# Mutations in a minibinder directed at a Bet v I/Major latex protein domain

The target was a Bet v I/Major latex protein domain-containing protein from Pentapetalae.

Target sequence: MGVFTFINEYTSPIPAARLFKALVLDSHNLIPKLMPQAIKSIDIIQGDGGVGTIKQINFIEGSQLGSMKNRVDEINEETFTYKYTMIDLNEKFESIAYEIKFEPTPEGGSKNKMTSTYYTKGNVELKEEDVKEGKERALGMYKVAEAYLLQNPDTYA

Starting minibinder: ETEEELIIREKAVLVPIYLNFKITLYVVKKIIEKYIDGDDEDLSEEEKIEKAIRAIKKALRDLLKLVKRLLKKLKKLIKKRKKARKRKRQ

The predicted pose of the binder on its target:
């Protein structure tokens, strides 16, 4: 089993608290509205939203992207830290653990750090290029949410 | 709301237009990979193509609805900014 860790950072003019509310606390309602051509729904299929909750991301029908399951590992509203694990993957990956931290900046925005840790099966080896597309999609989702918050100054204020 | 604040909101509308085109391209790629380049299927070739066409059409319709809504919002913001510029200031 291999362990591969990747770090991505992003800054935003949006305060950390607003991003945390949008992308962590209310993401299952917000994200499908922002990307209806890709995401049909995000359902809480187990738990109440806290630690141990399983969220199922259902992609649009006919695309055969299917679904993904994320287990909530930690939600810390004081430090704006969210940890979750993608489960029930495939023959290459045992799991993928994510940690997202939104740090307030002196200018009133936020610095956002995403740490992804891939737990692989067998002799699978990962390089930056192997995860580039996933990182670009995550950044895209992040930027779509940021744009929504800029367009709607009072939302999640 | 100042002219500068409205310019920021206008620019913020443009970003999701671009990003949603990219997302839609990815979705279309995955539709093609599944139905046209894909594995063993219980479906005939005609059924595969028909399902792919329906899925692509739906993705494009959803994209178009979103883009139209964003363009409408942009027009409203531009109008507000022009009004704010015209408001009296000595």
């Amino acid at each position: 089993m291999g362990v591969f860790t990747f770090i991505n950072e992003y800054t935003s003019p949006i305060p950390a608290a607003r991003l945390f509310k949008a992308l962590v606390l209310d993401s299952h309602n917000l994200i499908p509205k922002l990307m209806p051509q890709a995401i049909k729904s995000i359902d809480i299929i187990q738990g109440d939203g806290g630690v141990g909750t399983i969220k199922q991301i259902n992609f649009i029908e006919g695309s055969q992207l299917g679904s993904m399951k994320n287990r909530v590992d930690e939600i810390n509203e004081e430090t704006f830290t969210y940890k979750y694990t993608m489960i029930d993957l495939n023959e290459k990956f045992e799991s993928i653990a994510y940690e997202i931290k939104f740090e307030p900046t002196p200018e009133g925005g936020s610095k956002n750090k995403m740490t992804s840790t891939y737990y692989t099966k067998g002799n699978v080896e990962l390089k930056e290029e192997d995860v580039k597309e996933g990182k670009e999609r995550a950044l895209g989702m992040y930027k779509v949410a940021e744009a929504y918050l800029l367009q709607n100054p009072d939302t999640y204020a | 709301e100042t002219e500068e604040e409205l310019i920021i909101r206008e620019k913020a509308v443009l970003v999701p237009i671009y990003l949603n085109f990219k997302i839609t391209l990815y979705v279309v790629k995955k539709i093609i990979e599944k139905y046209i380049d894909g594995d063993d299927e219980d479906l005939s070739e005609e059924e595969k193509i028909e399902k792919a066409i329906r899925a692509i059409k739906k993705a494009l319709r959803d994209l178009l609805k979103l883009v139209k809504r964003l363009l409408k919002k942009l027009k409203k913001l531009i109008k507000k900014r022009k009004k704010a510029r015209k408001r009296k200031r000595q």

Every structure, and every gain, loss or lack of effect, was estimated by computation rather than measured.

1. I31Y/K34Q altered two residues on the binder's first helix, Ile31 and Lys34, which lay against target Ser63 and Gln64, respectively. The design was inferior by the score to the starting sequence, which remained the incumbent. No reliable binding pose emerged, and neither mutation could be singled out as the cause.

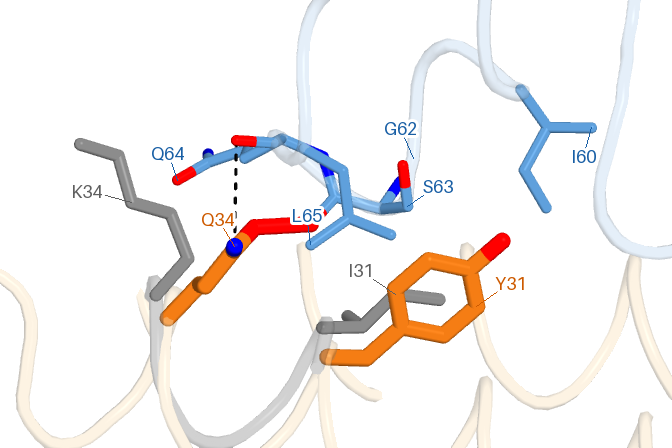
I31Y/K34Q is shown near target Ser63 and Gln64, with old side chains in gray, new ones in orange and target residues in blue. Dashes in these pictures mark polar contacts in a single prediction; a bond that most other predictions lack is treated as absent in the text.

2. N20L replaced a first-helix asparagine that rested on target Gln37 and hydrogen-bonded to it through both side chain and backbone. Predicted affinity fell, and the binder could not be placed with confidence. Leucine is similar in size but has no side-chain amide, so the loss of polar pairing was a likely cause.

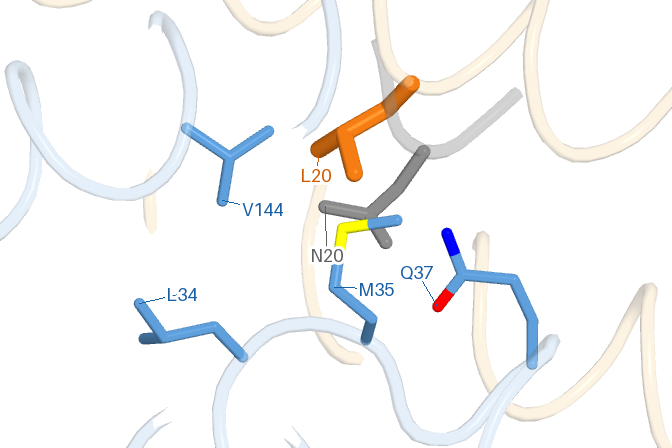
N20L is shown with target Leu34, Met35, Gln37 and Val144.

3. L66P changed a second-helix leucine that only grazed target Leu34, Pro36 and Gln37. The result was inferior to the incumbent by the score. Its pose was uncertain, but proline lacks a backbone amide hydrogen and may have distorted the helix.

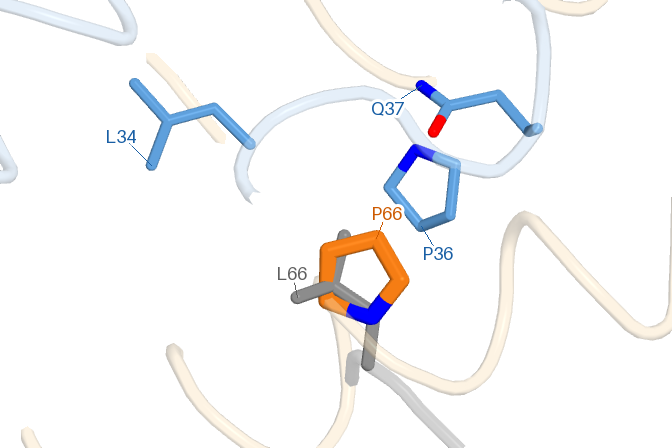
L66P is shown beside target Leu34, Pro36 and Gln37.

4. A12F put an aromatic ring on the first helix, where Ala12 sat against target Leu150 and made a backbone hydrogen bond to Gln151. Predicted affinity fell, with no dependable model of the complex. The helix probably approached the target too closely here to admit a larger side chain.

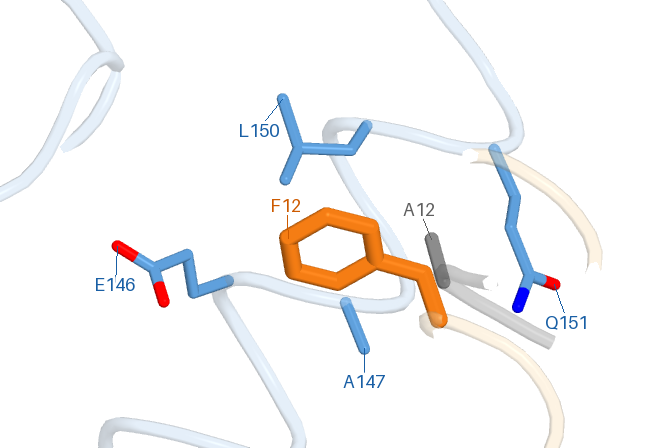
A12F is shown with target Glu146, Ala147, Leu150 and Gln151.

5. R9Q/K34I removed two positive charges from the first helix. Binder Arg9 had hydrogen-bonded to the backbone of target Gln151 and leaned on Pro153, while binder Lys34 touched target Gln64. By the score, the pair was inferior. The binding mode was unresolved, and the loss could have come from either site.

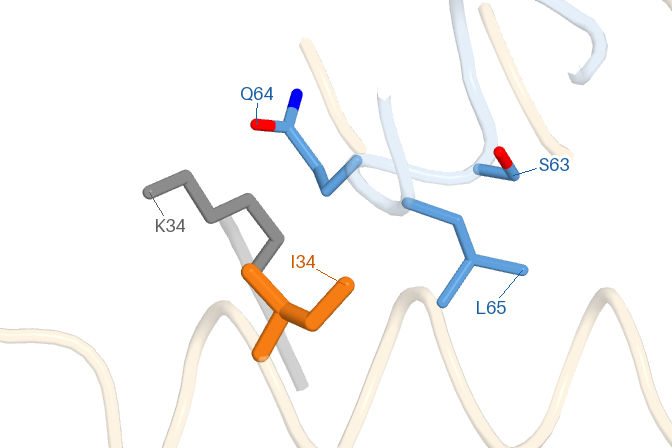
K34I is shown near target Ser63, Gln64 and Leu65.

6. R9V changed only the binder arginine that reached target Gln151 and Pro153. Predicted affinity fell, and no trustworthy pose was found. Valine is short and its side chain cannot donate a hydrogen bond, which suggested that arginine's reach and polar tip mattered.

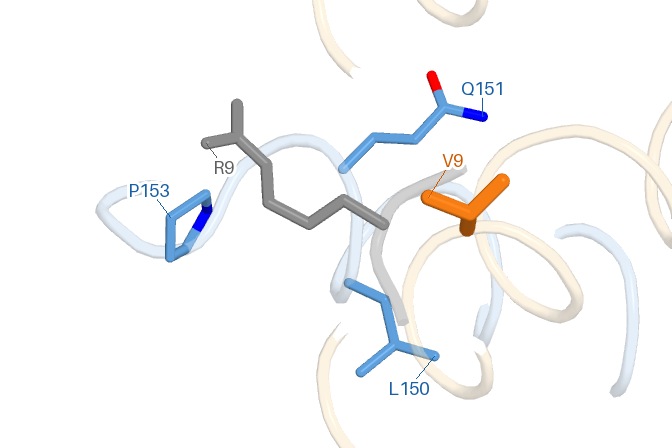
R9V is shown with target Leu150, Gln151 and Pro153.

7. V13I/K34R made conservative changes at binder Val13, which touched target Gln151, and binder Lys34, which touched target Gln64. Predicted affinity was essentially unchanged, and the incumbent stayed. Both new residues kept those partners, with Arg34 adding a backbone hydrogen bond to Gln64. Binder Leu19 also reached target Gly140, but binder Arg9 and Lys73 lost their respective links to target Pro153 and Asn152. Gains and losses may have cancelled.

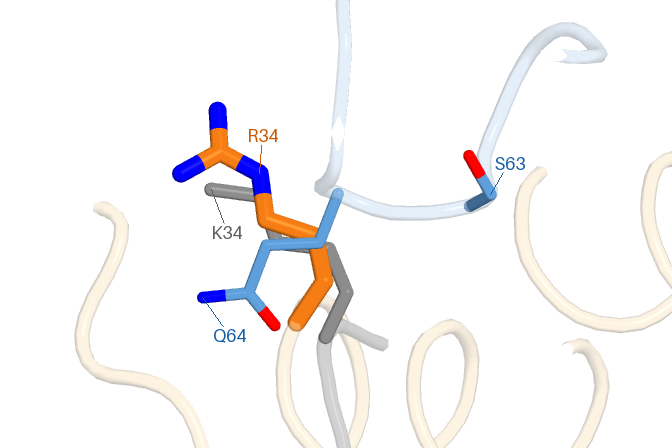
K34R is shown beside target Ser63 and Gln64.

8. I31T/A55H involved both helices where they met one target loop, with binder Ile31 against Ser63 and binder Ala55 against Gly62. The design was about level by the score and was not adopted. Thr31 merely brushed target Gly62, and His55 lay on target Glu61. The early part of the first helix gained packing on target Lys143, Ala147 and Leu150, while binder Pro16 left Ala147 and binder Asn20 lost its hydrogen bonds to target Gln37. Contacts seemed to have been redistributed without net benefit.

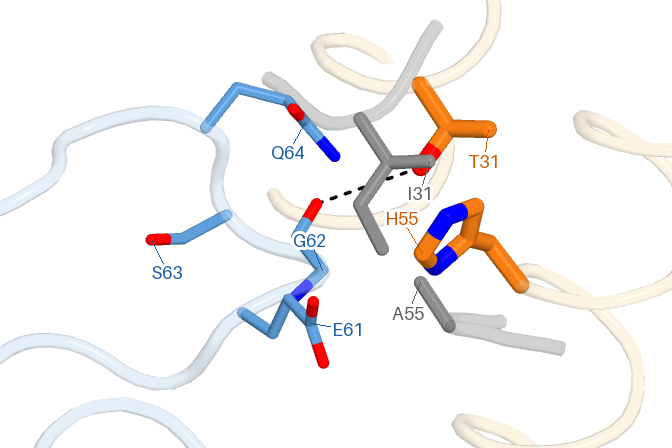
I31T/A55H is shown along target Glu61, Gly62, Ser63 and Gln64.

9. D62A removed a carboxylate from the second helix, where Asp62 lay against target Gln37. Predicted affinity rose, and this design became the incumbent. Ala62 touched both Pro36 and Gln37 of the target, binder Leu66 settled on Pro36, and binder Lys58 formed a salt bridge with target Glu61. A charge is costly to shield from water, so this uncharged stretch of loop probably suited a neutral neighbour better.

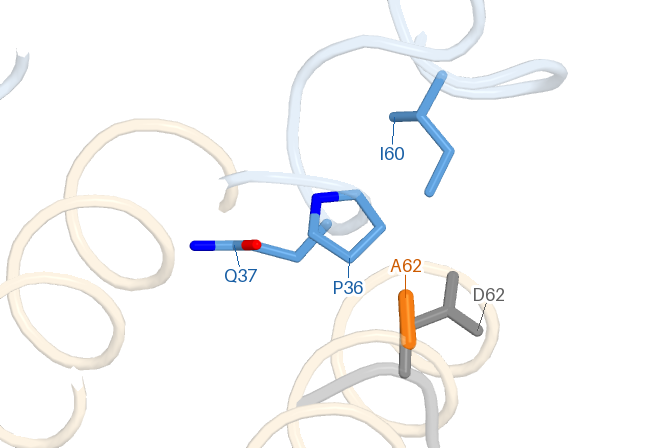
D62A is shown with target Pro36, Gln37 and Ile60.

10. A59V/L63F, added to D62A, enlarged two second-helix residues. Ala59 had made only glancing contact with target Gln37 and Ile60, and binder Leu63 with Gln37. The design was far superior by the score and took over as incumbent. Val59 now packed against Ile60 and Phe63 against Gln37. Binder Asn20 gained a hydrogen bond to the backbone of target Leu34, and binder Thr24 one to Gln37, although binder Ala62 left target Pro36. The larger hydrophobic groups plausibly filled loose space, but their contributions were not separated.

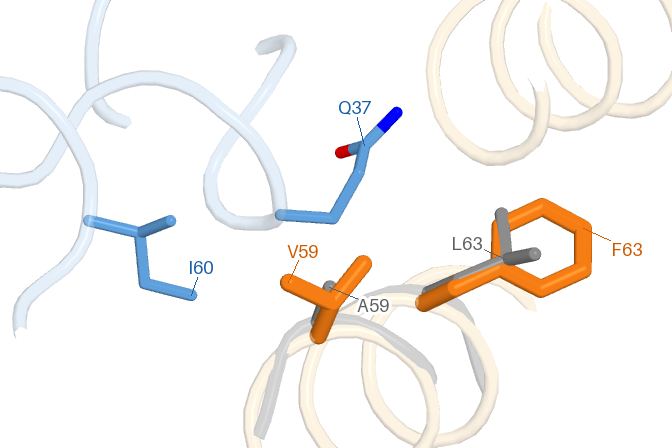
A59V/L63F is shown beside target Gln37 and Ile60.

11. A12V added two methyl groups to binder Ala12, which in the incumbent touched target Leu150 and Gln151 and made a backbone hydrogen bond to the latter. Predicted affinity fell sharply. Val12 contacted target Ala147 and Leu150 but lost Gln151. Binder Arg9 and Lys73 made new contacts with Gln151, yet Arg9 no longer packed against it or target Pro153, and binder Val15 left Ala147. As with phenylalanine, extra bulk appeared to disturb a close fit.

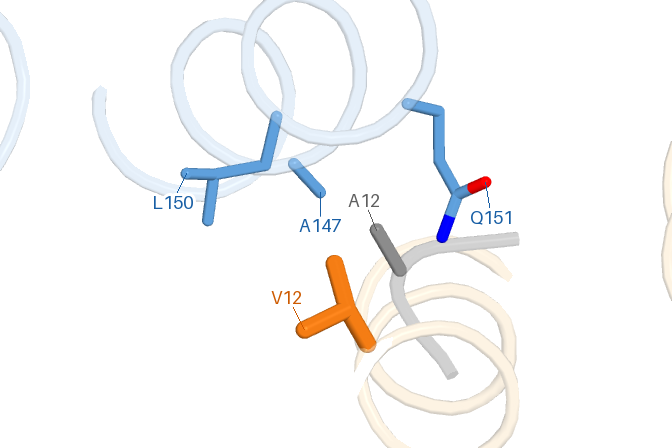
A12V is shown with target Ala147, Leu150 and Gln151.

12. I23A shortened a first-helix isoleucine that lay on target Met35 and Gln37. The design was comparable by the score, leaving the incumbent in place. Ala23 scarcely reached either residue. Binder Thr24 lost its hydrogen bond to Gln37 and binder Ile31 left target Ser63, while binder Ala62 regained target Pro36. The contacts did not explain why these losses cost so little.

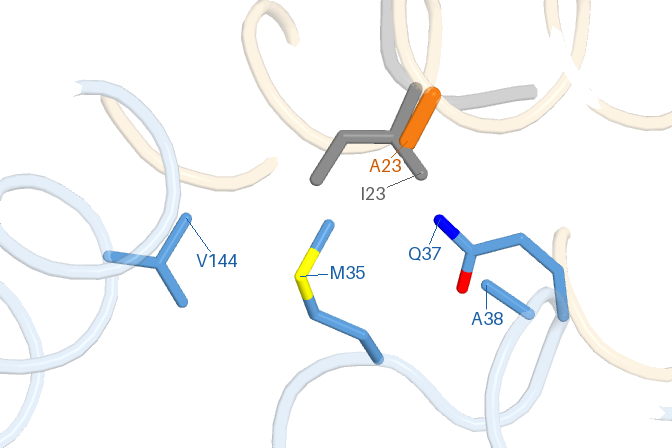
I23A is shown with target Met35, Gln37, Ala38 and Val144.

13. A62Q placed a longer, neutral side chain where binder Ala62 touched target Gln37. Predicted affinity held roughly steady, and alanine was retained. Gln62 contacted target Pro36 as well as Gln37. Its tolerance suggested that the original aspartate had been disfavored for its charge more than its size.

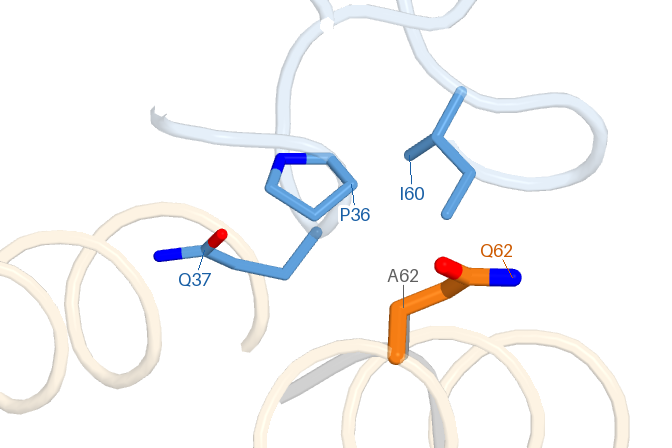
A62Q is shown near target Pro36, Gln37 and Ile60.

14. L70K introduced a charge at second-helix Leu70, which had only marginal contact with target Gln151. By the score, the design was far inferior. Lys70 found no stable partner on the target. Binder Arg9 lost its packing on Gln151 and binder Arg69 its hydrogen bond to the backbone of target Lys33, although binder Lys58 gained packing on target Glu61. The leucine may have helped hold the binder's helices together, supporting the interface indirectly.

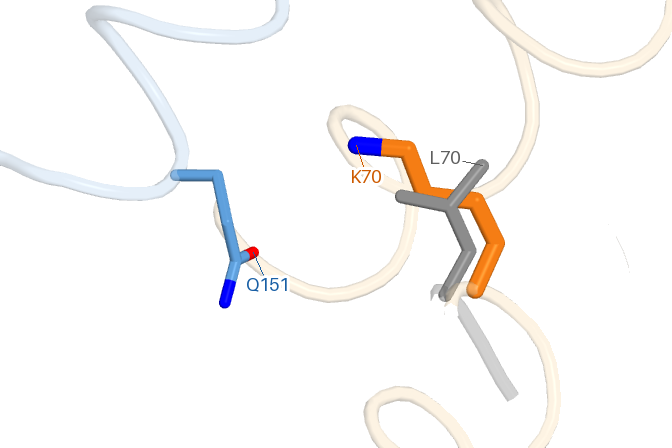
L70K is shown with target Gln151.

15. R9Q/F63L replaced binder Arg9, which hydrogen-bonded to the backbone of target Gln151 and lay along Gln151 and Pro153, and reverted binder Phe63, which rested on target Gln37. Predicted affinity fell steeply. Gln9 kept only Pro153 and Leu63 hardly reached Gln37, while binder Lys73 gained a hydrogen bond to the Gln151 backbone. Both shortened side chains may have contributed, in unknown proportions.

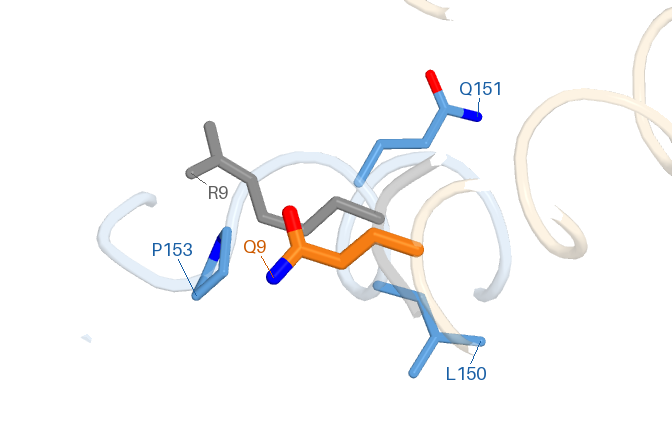
R9Q is shown with target Leu150, Gln151 and Pro153.

16. P16Q exchanged a proline within the first helix, in contact with target Ala147, for glutamine. The design was far superior by the score and became the incumbent. Binder Gln16 and Lys73 both hydrogen-bonded to target Gln151, binder Lys30 formed a salt bridge with target Glu133, and binder Lys58 packed against target Glu61. Binder Val15 and Asn20 lost some packing, and binder Arg69 lost its bond to target Lys33. The gain probably reflected the new polar contact, a more regular helix, or both.

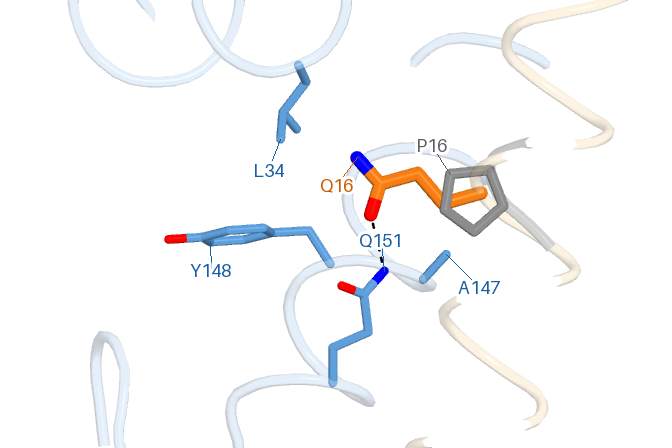
P16Q is shown with target Leu34, Ala147, Tyr148 and Gln151.

The best design overall carried P16Q/A59V/D62A/L63F. It was far superior to the start by the score, and its interface was predicted with confidence.

Final sequence: ETEEELIIREKAVLVQIYLNFKITLYVVKKIIEKYIDGDDEDLSEEEKIEKAIRAIKKVLRAFLKLVKRLLKKLKKLIKKRKKARKRKRQ

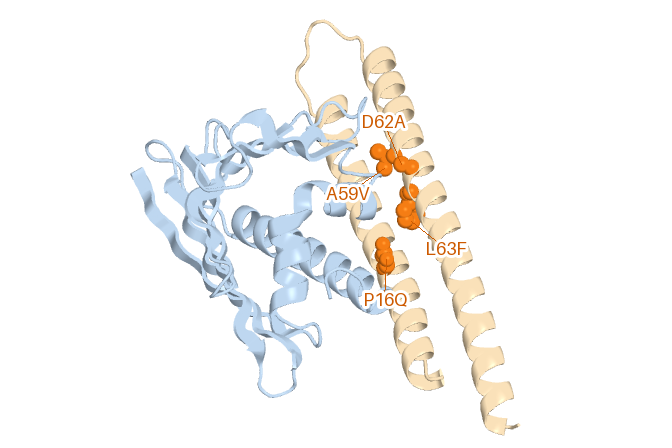
The whole final complex is shown with the target in pale blue, the binder in pale orange and the side chains of P16Q/A59V/D62A/L63F as orange spheres.

Around target Leu150, Gln151 and Pro153, the predictions favored a long hydrogen-bond donor at binder position 9, a small residue at 12 and glutamine over proline at 16. Around target Gln37 and Ile60, they favored an amide at binder position 20, a neutral residue at 62 and the hydrophobic pair Val59 and Phe63. Binder Tyr26, Lys30, Tyr35 and Lys58 added polar contacts with target Glu133 or the loop at Glu61 and Gly62, although these binder positions were never varied. Binder position 23 tolerated alanine, and Thr31 and Arg34 were each tolerated within a double mutant.

The predictions argued against bulk at binder position 12, aliphatic replacements for Arg9 or Asn20, and aspartate at 62. They also disfavored proline at 66 and lysine at 70, where leucines that made little contact with the target probably helped maintain the binder's shape.